# Design review: a minibinder for *Ceratitis capitata* pheromone-binding protein-related protein 2

Target, pheromone-binding protein-related protein 2: MKLILTFLFVCGLIISNTEANDLVDKVTKLAQECKGSTGASDADYENLLNYQAPNTDKGKCLTECVLKKSGALGENNKINEAVMVEFIKAGAAGDASIEKIGMEGLQACLKVPQHPNACENAAALNACFTKNLRAKGFKGLPA

Starting binder: SEEERERRLRAIAIIIQLISFAQFVKTKLEKNGASEGEIEEAKEALLEPLEEIIAKSLGSPEEREKYLRKFDAVFA

Here is the predicted structure of the unmutated complex.
């Protein structure tokens, strides 16, 4: 009981603290910029943040834009592993269990075959990350 | 205004992450054999910051209710 309450209290502080807000600010700013440049809808923006694979052409290009601007996807359309490790560690905010989930997802998704279309390639990688995260309990908004 | 729109979109991102985290927490508690009382305590602990950001950042009552309903659904 005390261990579970301590975990929830710490995670609640992480979500409301400056470090977690800084990460969301960075992702949100990139997503807003890319939403403008790709013409993606509000629904595409929400899907990107909601651990869902993109389901529109503009949503796929939104994903590609965000991954490239963040540095997670190189101009060669390959995952930049060092950048992804940095993002996983930042997102985990010191929680070893969350970090492990992220690292295992990254390793699984390095095996995704490259797609010659850049937007489709980014969408396939996002779908892989989403699948792995959802399998481990990061399911996004209920329907 | 563009600033209000950007703040709303930012708040939506935080709300989605908090609700997604709540799903992760509930799943982990259930796998570890947490009681209904322990899960309810977790729900209440997460609800407080969620209500705060919703109240500060979303002007539409319909949008506020949407995210509160989705949060409640996590623990249904």
């Amino acid at each position: 009981m005390k261990l579970i309450l301590t975990f929830l209290f710490v995670c609640g502080l992480i979500i409301s603290n400056t470090e977690a807000n800084d990460l969301v600010d960075k992702v949100t700013k990139l997503a807003q910029e890319c939403k403008g440049s790709t013409g993606a809808s509000d629904a595409d923006y929400e899907n990107l943040l909601n651990y869902q694979a993109p389901n529109t052409d503009k949503g796929k290009c939104l994903t590609e834009c965000v991954l490239k601007k963040s540095g997670a996807l190189g101009e060669n359309n390959k995952i930049n592993e060092a950048v992804m490790v940095e993002f996983i560690k930042a997102g985990a905010a010191g929680d070893a269990s969350i970090e492990k989930i992220g690292m295992e997802g990254l390793q699984a998704c390095l095996k995704v075959p490259q797609h010659p279309n850049a937007c489709e390639n980014a969408a396939a990688l996002n779908a892989c990350f989403t699948k792995n995260l959802r399998a481990k309990g990061f399911k996004g908004l209920p329907a | 205004s563009e600033e209000e729109r950007e703040r709303r979109l930012r708040a939506i991102a935080i709300i989605i992450q908090l609700i997604s985290f709540a799903q992760f927490v509930k799943t982990k508690l259930e796998k570890n054999g947490a009681s209904e009382g322990e899960i309810e305590e977790a729900k209440e602990a997460l609800l407080e910051p969620l209500e705060e950001i919703i109240a500060k950042s979303l002007g539409s009552p319909e949008e506020r209710e949407k995210y509160l309903r989705k949060f409640d659904a996590v623990f249904a």

All structures and effects on binding below are computed estimates, not measurements.

## 1. E6W + L29F + K70R

With the binder carrying E6W + L29F + K70R, predicted affinity fell. The changes put aromatic rings on binder helix 1 and exchanged one positive side chain for another on helix 3. Neither the starting binder nor the mutant could be placed reliably on the target, so contacts offered no explanation.

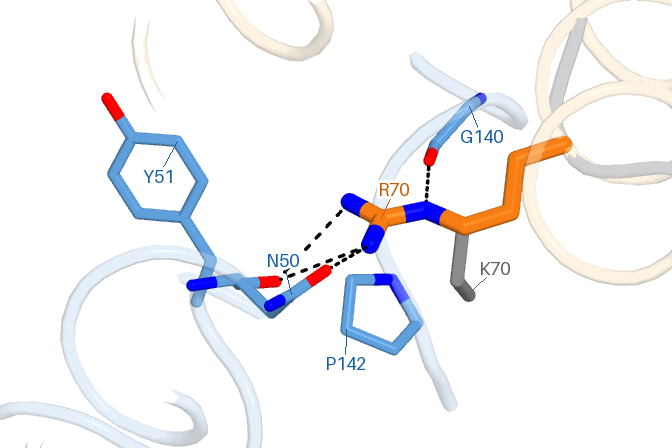
K70R near target N50, Y51, G140 and P142, with the old binder laid onto the new pose, the old side chain gray, the new one orange and target residues blue. Here and below, any dashes link polar atoms that lie close in one sampled model; the discussion ignores those that don't recur across predictions.

## 2. F24D + E41Q

Per the model, F24D + E41Q probably left affinity about the same. Binder helix 1 traded a ring for an acid, and helix 2 lost a negative charge. The pose remained uncertain, so this said little about what either position needed.

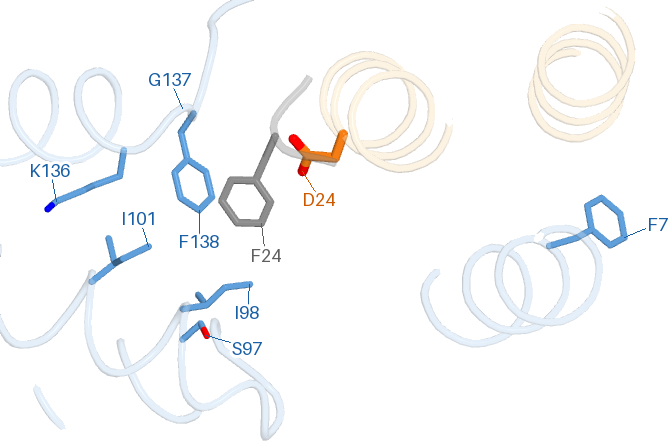
F24D with target F7, I98, I101 and F138.

## 3. K66M

When K66M was applied, predicted binding stayed flat. The methionine removed a positive charge from binder helix 3 and made no lasting contact with the target. The starting binder remained the baseline.

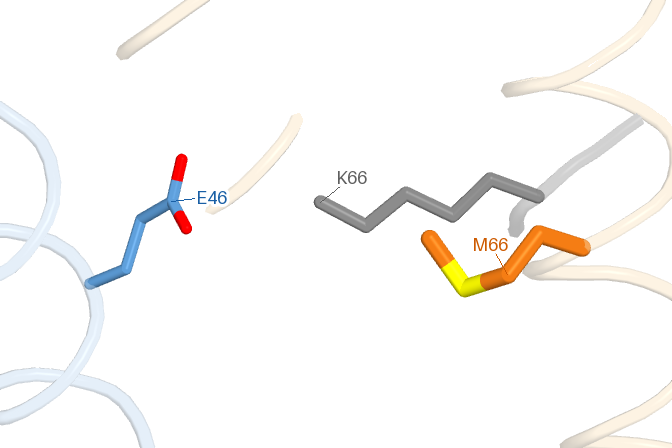
K66M with target E46.

## 4. E6M + R10P + I14F

The expected effect of E6M + R10P + I14F on affinity was detrimental. All lay in binder helix 1, which proline could have disrupted because it lacks a backbone NH. With the pose still unresolved and the changes combined, that remained a guess.

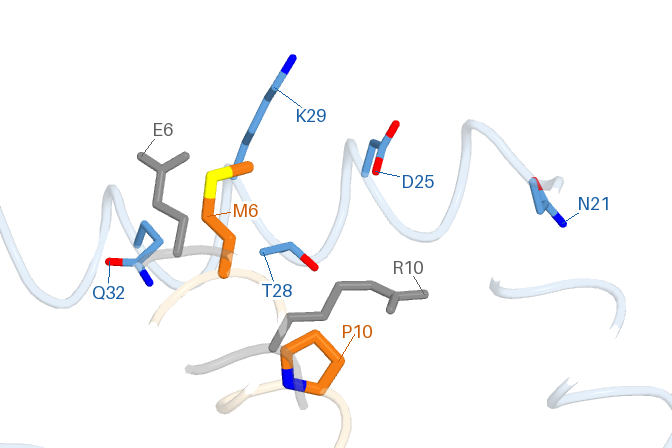
R10P and E6M with target D25, T28, K29 and Q32.

## 5. F24L + E38V

The F24L + E38V mutant's modelled grip was about as tight as before. A smaller hydrophobic side chain on binder helix 1 and the loss of an acid on helix 2 left the placement unsettled.

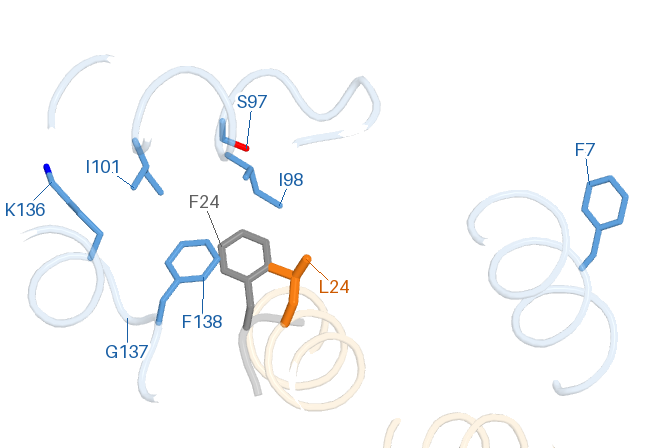
F24L with target F7, I98, I101 and F138.

## 6. R10N + A13F

With R10N + A13F in the binder, computed affinity dropped. Helix 1 lost a long positive side chain and gained a ring about a turn away. There was no dependable pose to show which change mattered, and the baseline stayed.

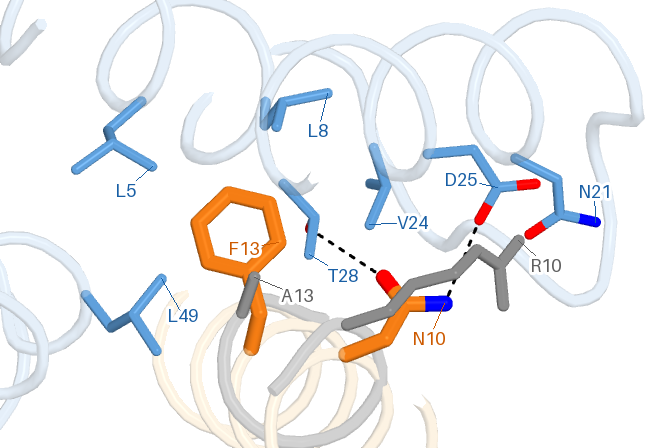
R10N and A13F with target V24, D25, T28 and L49.

## 7. E41R + L46Y

According to the model, E41R + L46Y probably boosted affinity. The binder now took an interpretable pose, in which Y46 on its helix 2 packed against target C11, while R41 only grazed target I4. The broad tyrosine ring plausibly suited this hydrophobic target helix, although the charge reversal could also have contributed. Both changes entered the baseline.

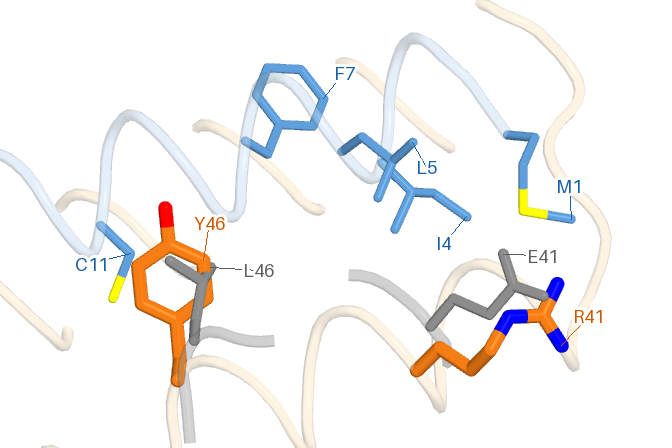
L46Y and E41R with target I4, F7 and C11.

## 8. N32Q

On applying N32Q, predicted binding held level. The longer amide on binder helix 1 rested against target L3, just as asparagine had. A new hydrogen bond from binder K28 to target S97 brought no evident benefit, and the mutant was set aside.

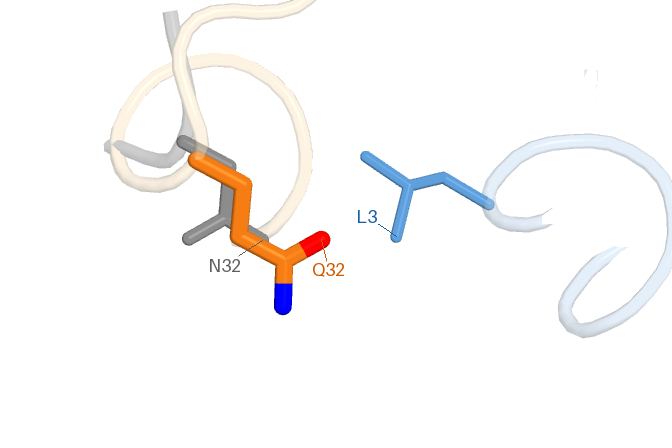
N32Q with target L3.

## 9. Q23L + K70R

The predicted effect of Q23L + K70R on affinity was unfavorable. In the baseline, binder Q23 had hydrogen-bonded to the backbone of target G140, while binder K70 had packed against target L141 and bonded to the backbone of P142. The mutant had no reliable pose. Leucine's side chain cannot hydrogen-bond, and arginine's tip differs in shape from lysine's, so either might have loosened the hold on the target's C-terminal loop.

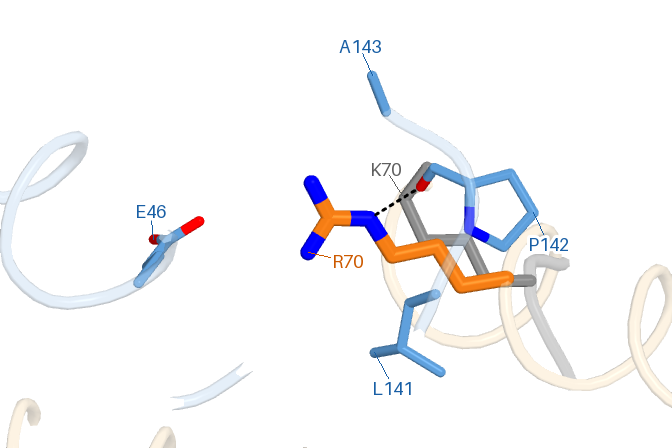
K70R with target E46, L141, P142 and A143.

## 10. K70V

The K70V mutant's predicted grip was far looser than the baseline's. This change alone left the pose uncertain. Valine probably lacked the reach from binder helix 3 to target L141, and it had no amine to offer the backbone of target P142. Binder K70 was kept.

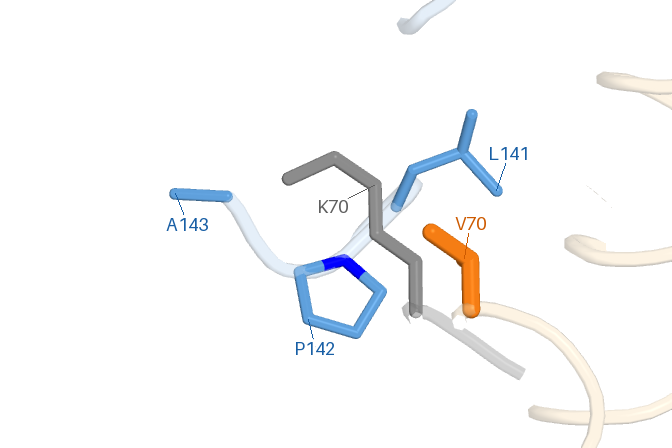
K70V with target L141, P142 and A143.

## 11. Q23R

Once the binder carried Q23R, its predicted affinity rose. Where glutamine had bonded only to target G140, arginine hydrogen-bonded to the backbone of target K139, G140 and L141 and packed against K139 and P142. Its length and donor-rich tip likely suited a loop, whose carbonyls are not tied up in a helix.

Binder I16, S20 and K70 also gained packing against target E46, G140 and P142, respectively, while binder L29 left target F7. This mutant became the baseline.

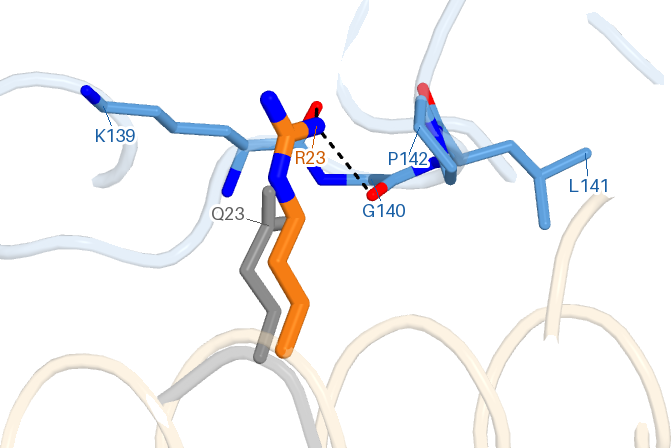
Q23R with target K139, G140, L141 and P142.

## 12. F21Q + R23Q

Per the model, F21Q + R23Q probably lowered affinity sharply. Binder F21 had packed against target F138, whereas Q21 only brushed target I14. Binder Q23 kept just glancing contact with target K139 and G140. The pose moved, and binder A13, I16 and Q17 lost contacts with target L49 and N50. Giving up an aromatic contact and the arginine's backbone bonds together plausibly unseated helix 1.

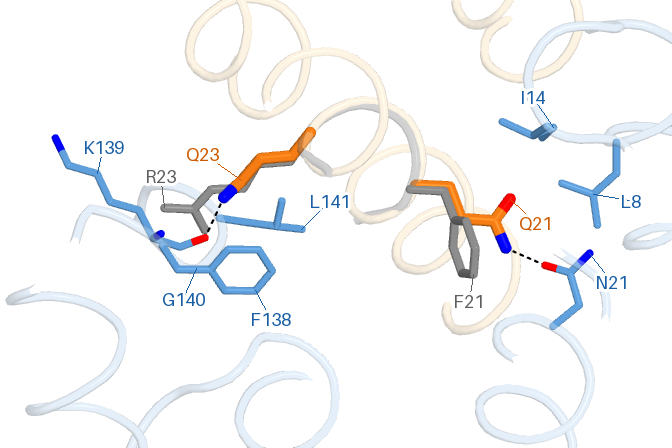
R23Q and F21Q with target I14, F138, K139 and G140, the old binder laid onto the new pose.

## 13. R8Q + R23I + F24L

When R8Q + R23I + F24L was applied, computed binding went far down. The baseline had a salt bridge from binder R8 to target D42, the loop bonds of binder R23, and binder F24 packed against target I101, G137 and F138. The mutant could not be placed with confidence. It had given up charge, hydrogen-bond donors and ring surface at once, so no single change could be blamed. The tolerance of F24L in mutant 5 had come in a binder with no settled pose to lose.

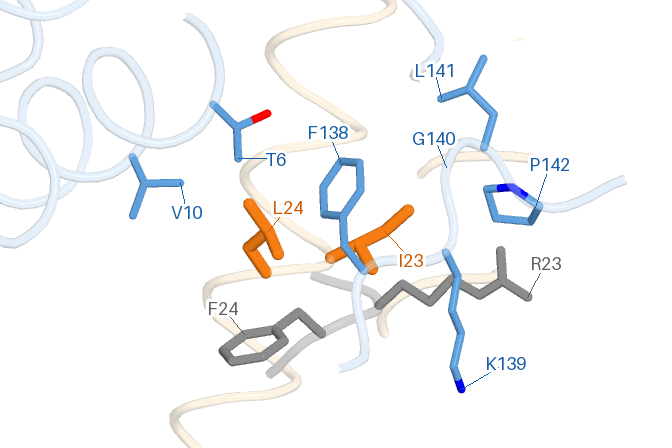
F24L and R23I with target F138, K139, G140, L141 and P142.

## 14. I16R + R23H

The expected effect of I16R + R23H on affinity was strongly detrimental. Binder I16 had packed among target E46, L49, N50 and L141. Arginine kept only L141 of these and added a bond to the backbone of target P142. Binder H23, probably too short to span the loop, merely skimmed target K139.

The pose shifted, breaking the salt bridge between binder R8 and target D42. Binder E6 gained one with target K35 but also came close to the like charge of target D42. The baseline was unchanged.

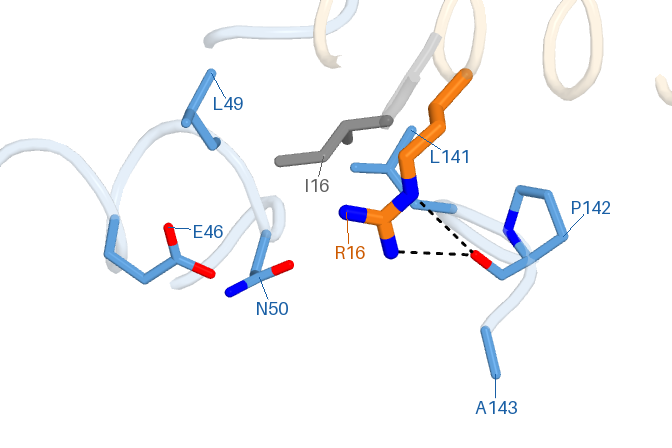
I16R with target E46, L49, N50, L141 and P142.

## 15. E6D + F24E + Y46T

The E6D + F24E + Y46T mutant's modelled grip was much looser. Binder D6 kept the backbone hydrogen bond with target Q32 but lost the packing there. Binder E24 left target I101 and G137 and scarcely reached F138, while binder T46 lost target C11. Binder Q17 also lost its bonds to target L49 and Y51. Replacing rings with polar groups at hydrophobic sites was a likely cause, though no change was isolated.

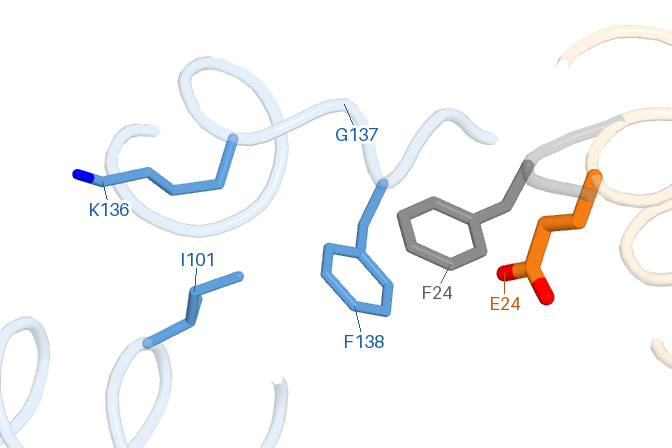
F24E with target I101, K136, G137 and F138.

## 16. S20F

With the binder carrying S20F, predicted affinity fell steeply. Serine had fitted against target Y51 and G140, and phenylalanine touched N50 and L141 as well. However, the pose moved: binder I16 lost target E46 and L141, and binder Q17 lost its hydrogen bond to target Y51. The ring was probably too large for the space, gaining contacts at its neighbors' expense.

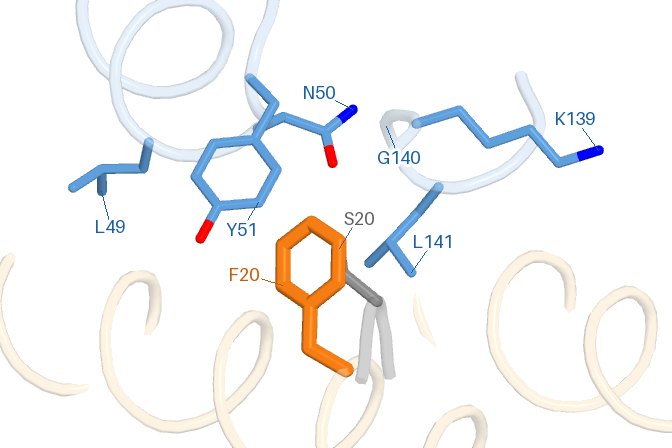
S20F with target N50, Y51, G140 and L141.

## 17. L9V + F21Y

In the model, L9V + F21Y probably lowered affinity. Binder V9 kept leucine's contacts with target Q32 and Y45. Binder Y21 still packed against target F138, adding I14 and a hydrogen bond to the backbone of G91. Yet binder E6, R8 and I16 lost interactions with target Q32, D42 and E46, respectively. Those losses may have outweighed the local gains, and the baseline stood.

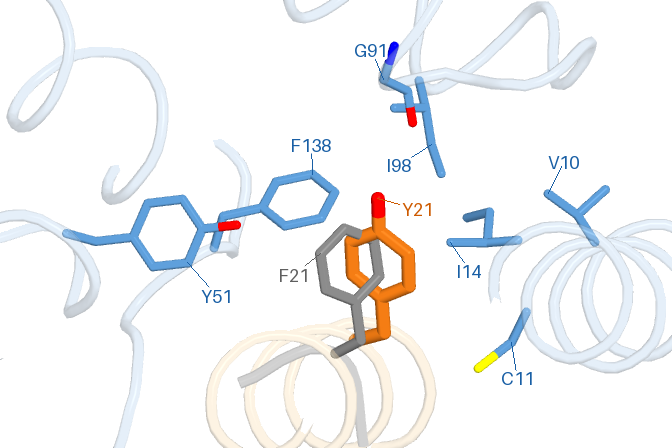
F21Y with target I14, G91, I98 and F138.

## 18. T27D + N32Q + A42L

On applying T27D + N32Q + A42L, predicted binding went up. Binder positions 27, on helix 1, and 42, on helix 2, had no persistent target contact before or after. Binder Q32 gained only a faint touch on target M1, and N32Q alone had been neutral on an earlier baseline. The contacts did not explain the gain. All three changes were carried forward.

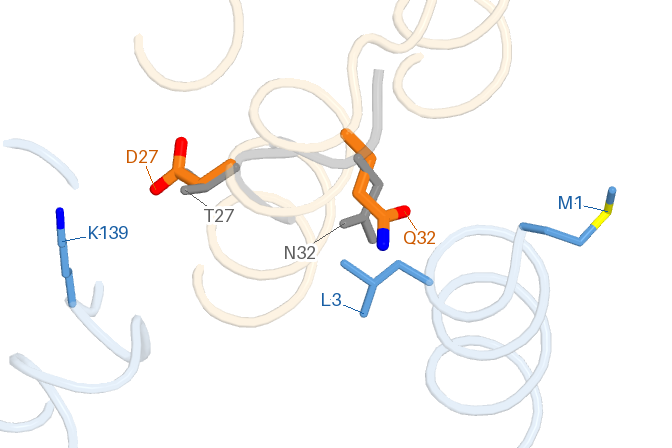
N32Q and T27D with target M1, L3 and K139.

## 19. R10Q + A13F

The predicted effect of R10Q + A13F on affinity was beneficial. Binder position 10 exchanged a salt bridge with target D25 for a hydrogen bond and stayed against target T28. Binder A13 had touched only target L49, whereas F13 also reached V24 and V27, plausibly filling a hydrophobic patch. Binder I16 lost its contact with target N50.

A13F had also appeared in the weaker mutant 6, with R10N and on a binder lacking a settled pose. Its value may therefore have depended on its neighbor or on the background. Both changes were kept.

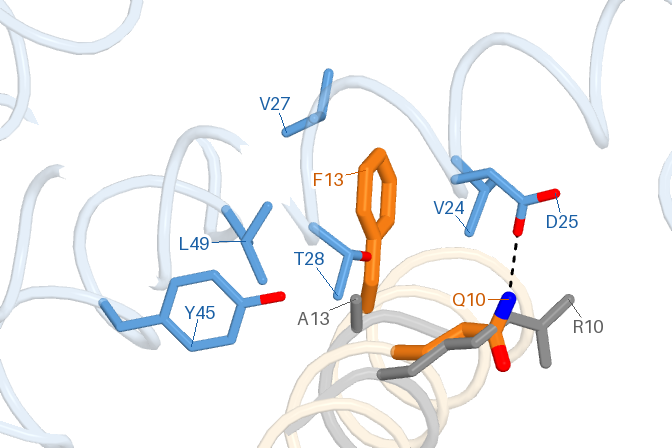
R10Q and A13F with target V24, D25, V27, T28 and L49.

## What the predictions favored

Mutant 19 was the best design, with a confidently modelled interface and far stronger predicted binding than the start. It carried R10Q + A13F + Q23R + T27D + N32Q + E41R + A42L + L46Y.

Final binder: SEEERERRLQAIFIIIQLISFARFVKDKLEKQGASEGEIERLKEAYLEPLEEIIAKSLGSPEEREKYLRKFDAVFA

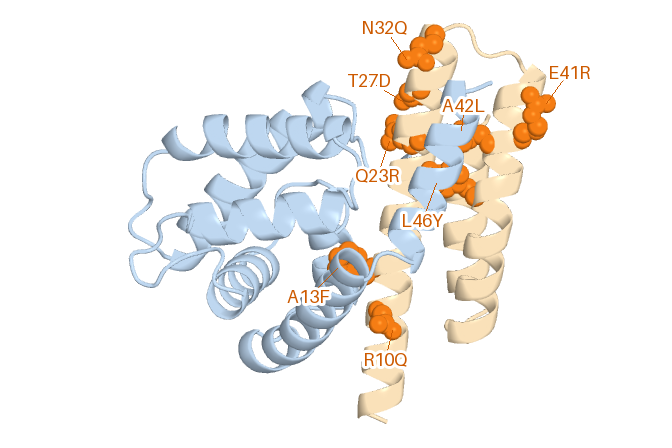
The whole final complex, with the target pale blue, the binder pale orange and side chains that differ from the start as orange spheres.

The clearest preference was for long hydrogen-bond donors facing the backbone of the target's C-terminal loop: binder R23 at target K139 to L141, and binder K70 at target P142 and A143. Single changes supported both, as they did a small residue at binder position 20, against target Y51 and G140.

The predictions also favored hydrophobic side chains, on evidence from combined changes. Binder F13 covered target V24, V27 and L49, and binder I16 met target L49 and L141. Binder F21 and F24 shared target F138, reaching I98 and I101 respectively, and binder Y46 lay against target C11.

Polar contacts completed the modelled interface: binder R8 with target D42, binder Q10 with target D25, binder Q17 with target L49 and Y51, and binder K66 and Y67 with target E46. None was tested alone on a settled baseline.

The predictions argued against shorter or nonpolar residues at binder positions 23 and 70, bulk at 20 and, more tentatively, polar or charged replacements at 16, 21, 24 and 46. They did not favor added local contacts that came with losses along the rest of helix 1.